# Side-chain swaps in an antibody Fv against a DUF2283 domain-containing protein

The target was a bacterial DUF2283 domain-containing protein: MNEITLTIHADEGHGWLYITNEQMVEYGLSKDDFSKFSYYDDEGVYAEEDVDASKVIDAVTNKGISIAFEEIAVEGLSPIRELKRTGS

The starting Fv, numbered sequentially along each chain, was: VH: QVQLVQSGAEVRKPGASVTVSCKTSGYNITYYPTVWVRQAPGQGLEWMGVIFADGGDTYFAQKFKGRVTLTRDTSTSTVFMELSSLRSDDTAIYYCARPLRKYLKFLKSISLGFWGQGTLVTVSS VL: DIVMTQSPLSLPVTPGEAASISCRSSQSVRVYYGTNFLDWYLQKPGQSPQLLIYLASKRATGVPHRFSGSGSGTEFTLKISRVEAEDVGVYYCMQSFGPPTFGQGTKVEIK

Modelled complex:
């Protein structure tokens, strides 16, 4: 059984699960699958914890792959909130 | 620094109520749940309940339902645990604790990384 | 409720020797994406509990590498590779897959 590591990004108000563009292709996702609550950069999507993170988890686990999580947390508000949103 | 500082020891008679406070610092109690655990003399740890960060919803172990109330005052960063209808077997050290990470809907584990110092509550006639 | 059963309940050790503590759950504590909601705590004499291992195998900040956790599903093990005098206390496993529950505790003491 294969396992991948995904990074959780959190600030005082919210959390996001990061998936790379390469991983999205591998697991059958695109930016269009994510709501207006998620953000993206040149390398991937920060999937919002309430609406979008489950889409990432489901896509990965539907391929029989387990997930290990690592967390990066910041005080105050994350720079992620300054990125462009998905879902537009 | 994350700290949880609890109120001092209490003595009560059976049938009374007690409130234990847990004053926090170094974080915002609206972003992390607060868990309550107790330990009777010479016994193991017993989970009592939790007040969740989002909305302040509560959940209690079945043994304590109807007797435990958890509340909070965000302006003073303080959580309160009230136990009513006290019995002699409620004599215990009561701990408040906080998980390592912010509560996330897709990762709901509660790994208690930060603990208060404990509050002895003695119930005797 | 998920019942957590520890073995042994008492573990006298010689300093420098390895120690192993078992924890068994009455049902799986592994979520569908593979994570095990199983923690280990140490309560040293006269102190509050402290987190040692979380999510079955991750060491909490400041925990020495002589402590390791392993297992999945219903069976978990805490190992101490070389017991030191400061490791004396009661060790508890706890699951948070369902409403949290603790094992009975394993008292580790120097013999």
């Amino acid at each position: 059984m294969n396992e991948i590591t995904l990074t959780i990004h959190a600030d005082e108000g919210h959390g996001w699960l990061y998936i790379t563009n390469e991983q999205m292709v591998e697991y059958g996702l695109s930016k269009d699958d994510f709501s207006k609550f998620s953000y993206y950069d040149d390398e991937g999507v920060y999937a919002e914890e309430d609406v979008d993170a489950s889409k990432v988890i489901d896509a990965v686990t539907n391929k029989g792959i387990s997930i290990a999580f690592e967390e990066i947390a910041v005080e105050g508000l994350s720079p992620i909130r300054e990125l462009k949103r998905t879902g537009s | 620094q994350v700290q949880l500082v609890q109120s001092g020891a209490e003595v009560r008679k059976p049938g009374a109520s007690v409130t234990v406070s847990c004053k926090t610092s170094g974080y915002n109690i609206t972003y992390y749940p607060t868990v309550w655990v107790r330990q009777a003399p010479g016994q193991g740890l017993e989970w009592m309940g939790v007040i969740f960060a989002d909305g302040g919803d509560t959940y209690f172990a079945q043994k304590f339902k109807g007797r435990v109330t958890l509340t909070r005052d965000t302006s003073t960063s303080t959580v309160f645990m009230e136990l009513s209808s006290l019995r002699s077997d409620d004599t215990a050290i009561y701990y408040c604790a906080r998980p390592l990470r912010k509560y996330l809907k897709f990762l709901k584990s509660i790994s208690l990384g930060f603990w208060g110092q404990g509050t002895l509550v003695t119930v005797s006639s | 409720d998920i019942v957590m059963t520890q073995s042994p309940l008492s573990l006298p050790v010689t300093p420098g020797e390895a120690a192993s503590i078992s924890c068994r759950s009455s049902q799986s504590v592994r979520v569908y994406y593979g994570t095990n909601f199983l923690d280990w705590y140490l309560q040293k004499p006269g102190q509050s509990p402290q987190l040692l291992i979380y999510l079955a195998s991750k060491r909490a900040t400041g925990v020495p590498h002589r402590f390791s956790g392993s297992g999945s599903g219903t069976e978990f093990t805490l190992k101490i590779s070389r017991v030191e005098a400061e490791d004396v206390g009661v060790y508890y496993c706890m699951q948070s897959f369902g409403p949290p529950t603790f094992g009975q505790g394993t008292k580790v003491e120097i013999k």

Every complex described here was modeled, and every binding outcome was predicted from those models rather than measured.

## Variant 1: heavy F106->I

The swap heavy F106->I was predicted to be deleterious relative to the starting design, which remained the template, the best design so far. In CDR-H3, the phenylalanine had rested against target I8, E49, A53, I57 and F69, a mostly hydrophobic patch. The smaller, branched isoleucine probably could not cover the same surface, although the variant could not be placed reliably on the target.

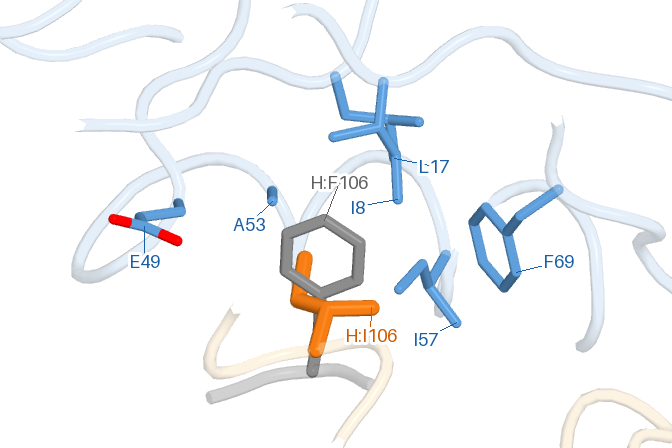
Heavy F106->I, with the old side chain gray, the new one orange, and target I8, L17, E49, A53, I57 and F69 blue. In every panel, a dashed line is a polar contact in that particular model; only those that persist from model to model count as bonds in the text.

## Variant 2: light Y32->W and G34->A

Together, light Y32->W and G34->A in CDR-L1 were computed to be unfavorable. Light Y32 had lain against target I57 and T61, while light G34 only grazed target S66. Both swaps added bulk, and alanine also restricts the backbone more than glycine. With no dependable model of the complex, neither swap could be singled out.

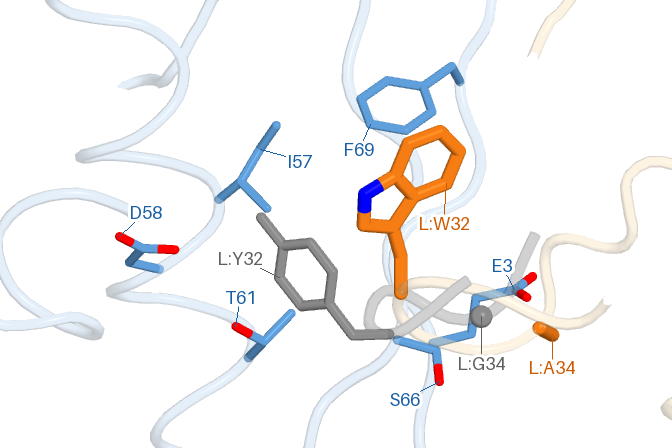
Light Y32->W and G34->A, overlaid on the template's pose near target I57, D58, T61 and S66.

## Variant 3: heavy R101->S and light Y33->M

Pairing heavy R101->S with light Y33->M was predicted to be deleterious. Heavy R101, in CDR-H3, had formed a salt bridge with target E71, which serine cannot do. Light Y33, in CDR-L1, had contacted target I57 and F69 and shared a backbone-to-backbone hydrogen bond with target I67. The variant's placement was uncertain, and either swap could have been responsible.

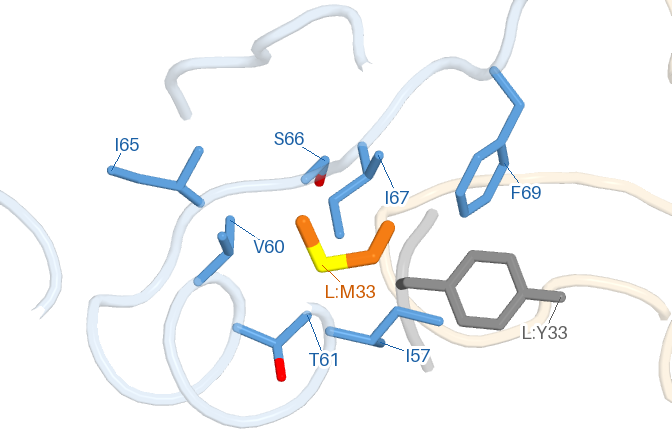
Light Y33->M, overlaid on the template's pose near target I57, T61, I67 and F69.

## Variant 4: light Y33->F

On its own, light Y33->F was computed to be unfavorable. Phenylalanine kept the ring that had met target I57 and F69, yet no trustworthy pose emerged. This suggested a role for the hydroxyl, but the contacts did not explain it, since the tyrosine's hydrogen bond had come from its backbone.

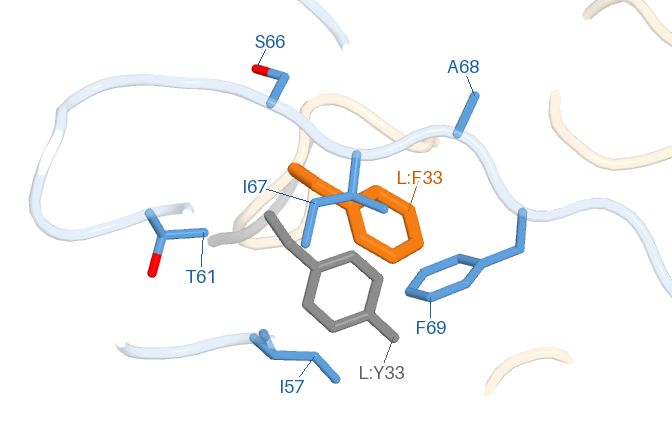
Light Y33->F, overlaid on the template's pose near target I57, T61, I67 and F69.

## Variant 5: heavy L107->M

Heavy L107->M in CDR-H3 was predicted to be neutral and was not kept. Both side chains leaned on target F69, so a flexible hydrophobic residue of similar size apparently served as well as leucine.

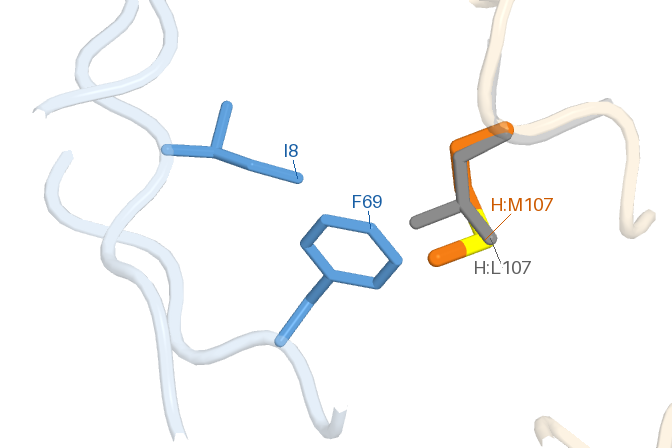
Heavy L107->M beside target I8 and F69.

## Variant 6: heavy K102->R and L104->Y

The CDR-H3 swaps heavy K102->R and L104->Y were computed to be favorable, and this variant became the template. Arginine preserved the lysine's contact with target H14 and salt bridge to target E49, and added a hydrogen bond to the backbone of target G13. Tyrosine covered target I8 and E49 as leucine had, while also hydrogen bonding to target E71.

Both side chains thus kept an old role and added a polar link, which may explain the gain, though their contributions were not separated. Elsewhere, light Y33 gained packing against target I67, and heavy K105 lost its contact and salt bridge with target D50.

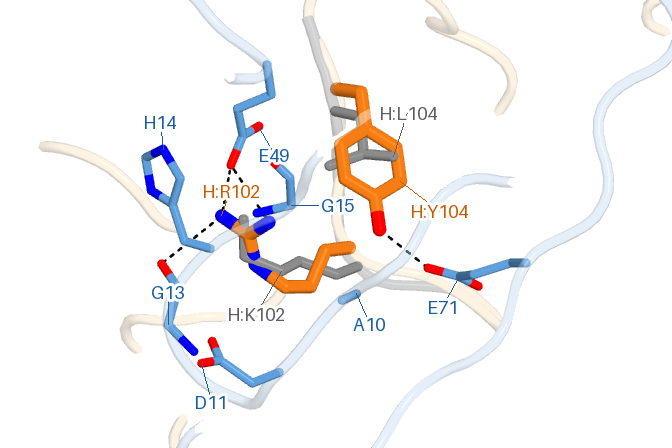
Heavy K102->R and L104->Y among target G13, H14, E49 and E71.

## Variant 7: light Y32->H

The prediction for light Y32->H was neutral, leaving the template unchanged. The smaller ring still met target I57 and T61, which seemed sufficient here. Heavy Y31 gained a hydrogen bond to the target backbone at E12, while heavy R102 and light K58 lost theirs at target G13 and F69, respectively.

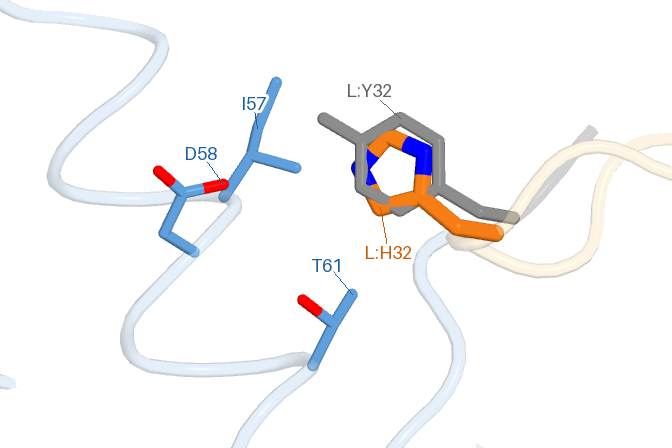
Light Y32->H beside target I57, D58 and T61.

## Variant 8: heavy F52->K

In CDR-H2, heavy F52->K was predicted to be neutral and was not adopted. Neither residue touched the target consistently, which probably explains why a charge could replace an aromatic ring. The hydrogen bond from heavy R102 to target G13 disappeared without evident cost.

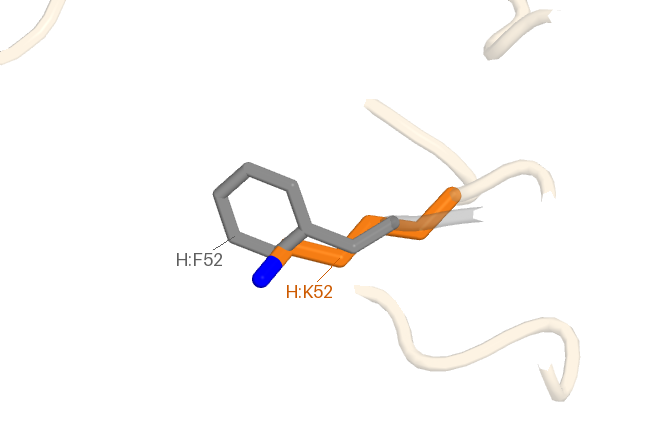
Heavy F52->K, with no target residue near enough to draw.

## Variant 9: light A60->H

Light A60->H was computed to be neutral, so the template kept alanine. This CDR-L2 position made no stable target contact with either residue, and the added ring presumably had nothing to engage.

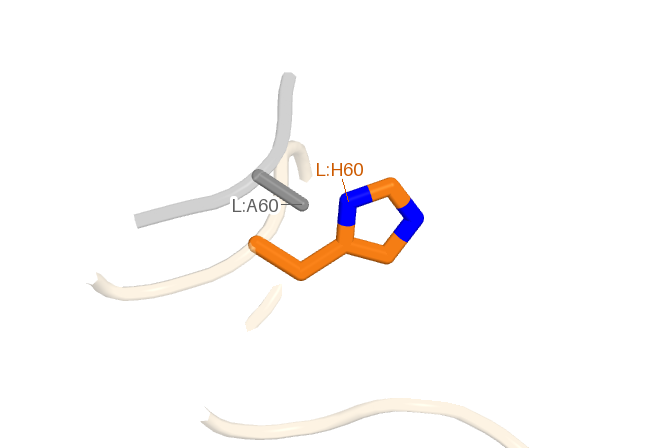
Light A60->H, with no target residue within drawing range.

## Variant 10: heavy Y31->K, heavy F52->K and light Y32->H

Combining heavy Y31->K, heavy F52->K and light Y32->H was predicted to be beneficial, and all three entered the template. In CDR-H1, heavy Y31 had lain against target E12 and G13. Lysine kept the latter contact and hydrogen bonded to the backbone of target E12. Heavy K52 had no steady partner, light H32 met target I57 and T61, and heavy R102 moved its hydrogen bond along the target backbone from G13 to H14.

Because the other two swaps had each been neutral alone, heavy K31 was the likeliest contributor, perhaps because its charge suited an acidic loop. It was never tested alone, however, so a joint effect remained possible.

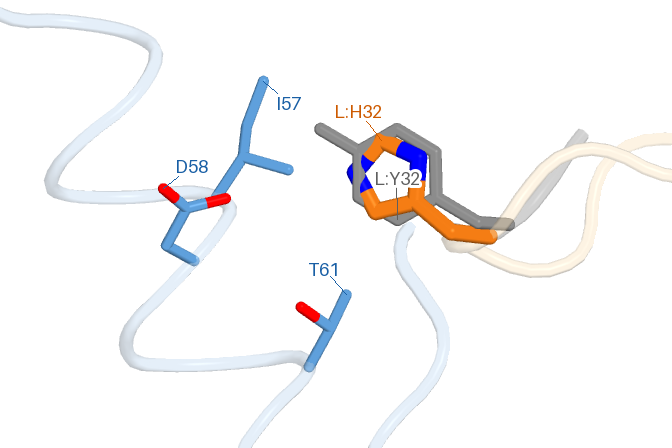
Light Y32->H with target I57, D58 and T61.

## Variant 11: heavy L107->G

Heavy L107->G was predicted to be strongly deleterious. It removed the side chain that had rested on target F69, and the complex could no longer be modeled with confidence. Since methionine had been tolerated, the position seemed to need hydrophobic bulk, though glycine may also have loosened the loop.

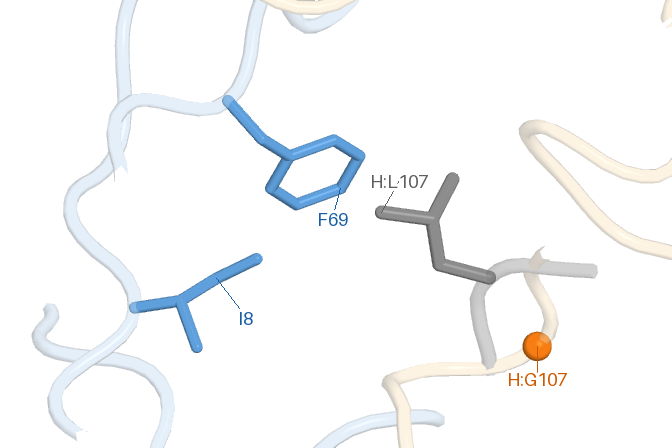
Heavy L107->G beside target I8 and F69.

## Variant 12: heavy K31->R and light Y33->M

The variant carrying heavy K31->R and light Y33->M was computed to be highly unfavorable. Arginine kept the hydrogen bond to the target E12 backbone but shifted its packing from target G13 to E12. Methionine retained the contacts with target I57 and F69 and the backbone bond to target I67, but no longer packed against that residue. Light H32 also lost target I57. Looser CDR-L1 packing was a plausible cause, although the heavy swap could have contributed.

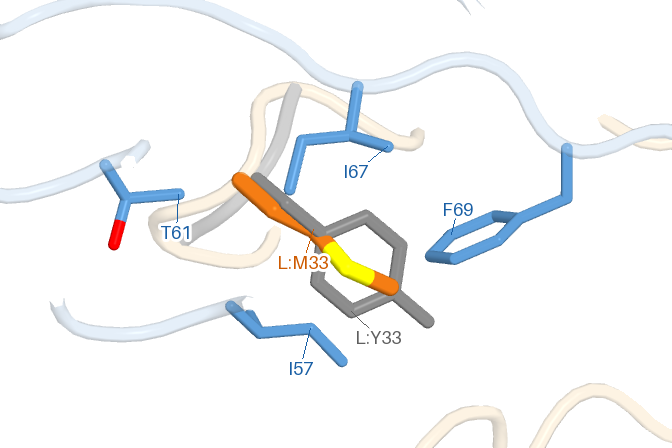
Light Y33->M among target I57, T61, I67 and F69.

## Variant 13: light Y33->Q

The single swap light Y33->Q was predicted to be deleterious. Glutamine touched only target T61, giving up the backbone hydrogen bond and the packing against target I57, I67 and F69. Light H32 again lost target I57. A flexible polar amide was probably a poor match for this hydrophobic surface.

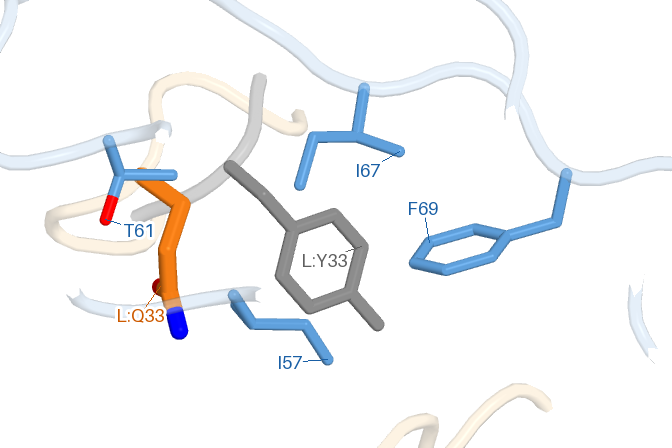
Light Y33->Q among target I57, T61, I67 and F69.

## Variant 14: heavy R101->I and R102->F

Heavy R101->I with R102->F was computed to be strongly unfavorable. In the template, heavy R101 by now only brushed target E71, whereas heavy R102 bonded to the target H14 backbone and formed a salt bridge with target E49. No reliable pose was obtained, but removing two positive charges beside these glutamates likely spoiled the electrostatic match.

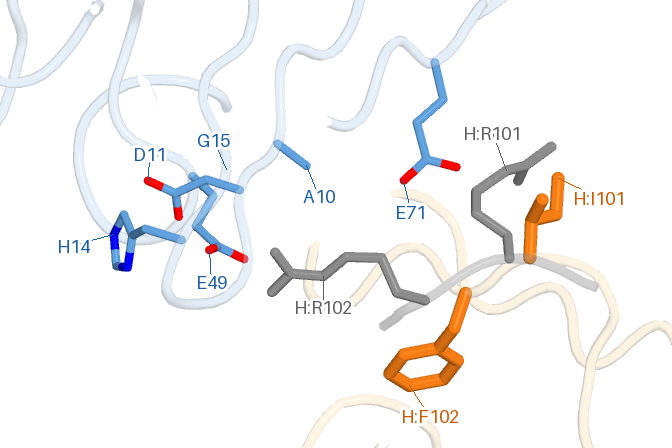
Heavy R101->I and R102->F, overlaid on the template's pose near target H14, E49 and E71.

## Variant 15: heavy R101->K and light K58->L

A strongly deleterious effect was predicted for heavy R101->K with light K58->L. Heavy K101 grazed target F69 and E71, where arginine had grazed only the latter. In CDR-L2, leucine lost the marginal contact of light K58 with target F69. These small changes did not explain so large an effect.

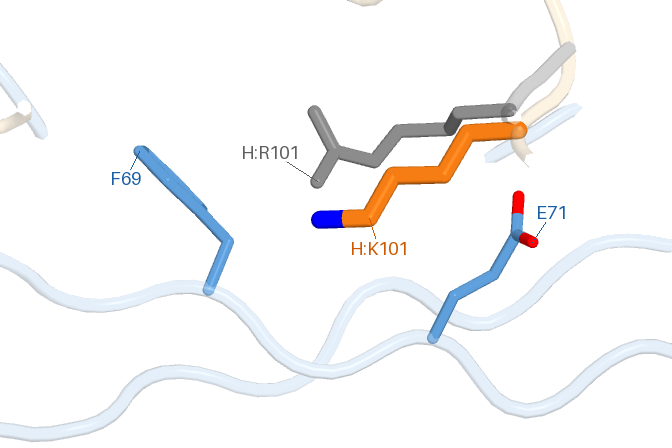
Heavy R101->K beside target F69 and E71.

## Variant 16: heavy R102->Q and Y104->H

Together, heavy R102->Q and Y104->H were computed to be highly unfavorable. Glutamine lacked the charge for the salt bridge to target E49, and histidine may have been too short to span target I8, E49 and E71 as tyrosine had. Both explanations were tentative, because the variant's position on the target was unresolved.

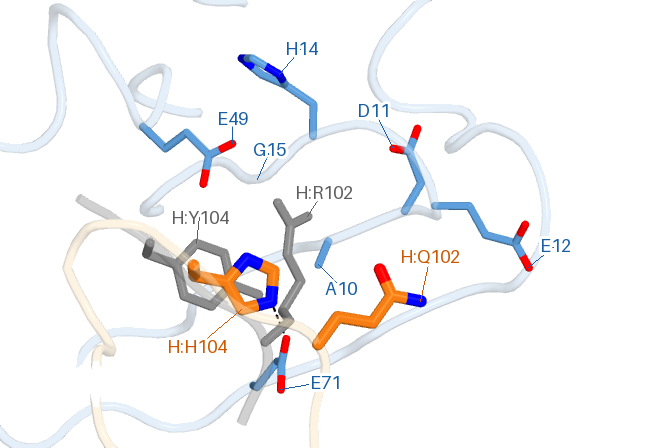
Heavy R102->Q and Y104->H near target H14, E49 and E71.

## Variant 17: light F37->L

Light F37->L in CDR-L1 was predicted to be beneficial and joined the template. Neither residue made steady contact with the target, but light R30 gained a hydrogen bond to target S66. The smaller side chain may have acted indirectly, letting the loop settle differently.

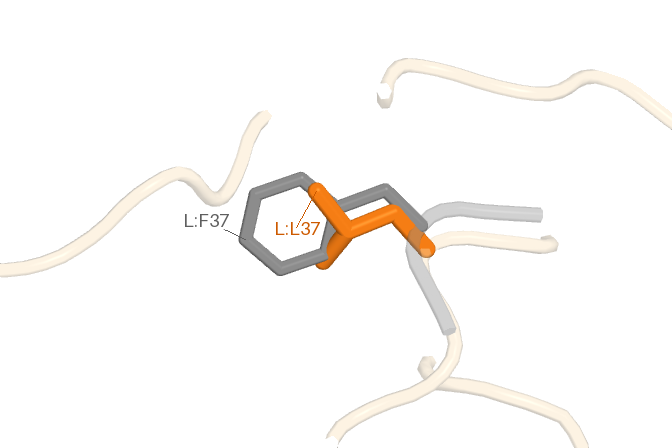
Light F37->L, with no target residue close enough to show.

## The accumulated swaps

Variant 17 was the best design overall, carrying heavy Y31->K, F52->K, K102->R and L104->Y with light Y32->H and F37->L. It was computed to be far more favorable than the starting design, and its interface was modeled with moderate confidence.

Its sequence was: VH: QVQLVQSGAEVRKPGASVTVSCKTSGYNITKYPTVWVRQAPGQGLEWMGVIKADGGDTYFAQKFKGRVTLTRDTSTSTVFMELSSLRSDDTAIYYCARPLRRYYKFLKSISLGFWGQGTLVTVSS VL: DIVMTQSPLSLPVTPGEAASISCRSSQSVRVHYGTNLLDWYLQKPGQSPQLLIYLASKRATGVPHRFSGSGSGTEFTLKISRVEAEDVGVYYCMQSFGPPTFGQGTKVEIK

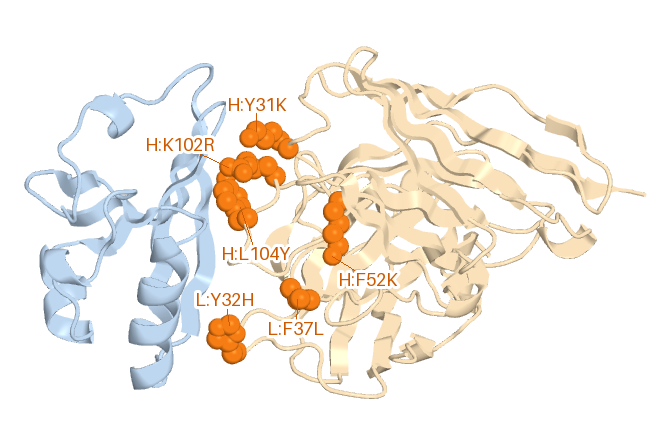
The final complex, with the target pale blue, the binder pale orange, and side chains that differ from the start as orange spheres.

## What the predictions favored

The predictions favored hydrophobic cover over target I8, I57, I67 and F69, supplied by CDR-H3 and CDR-L1. This meant phenylalanine at heavy 106, leucine or methionine at heavy 107, and tyrosine at light 33, whose backbone also paired with target I67. Either tyrosine or histidine suited light 32.

Around this patch, the preferred designs met acidic target residues with positive charges and hydrogen bond donors: heavy R102 at target E49, heavy Y104 at target E71, and heavy K31 beside target E12 and G13. Each of these arrived with other swaps, so its individual value remained uncertain. Leucine was preferred to phenylalanine at light 37, while single swaps at heavy 52 and light 60 made little difference.

The changes to avoid, by these predictions, were replacing light Y33, even with phenylalanine, trading the heavy F106 ring for isoleucine, and removing the side chain at heavy 107. Combinations that enlarged light 32 and 34, replaced heavy R101, or removed the charge at heavy 102 were also disfavored.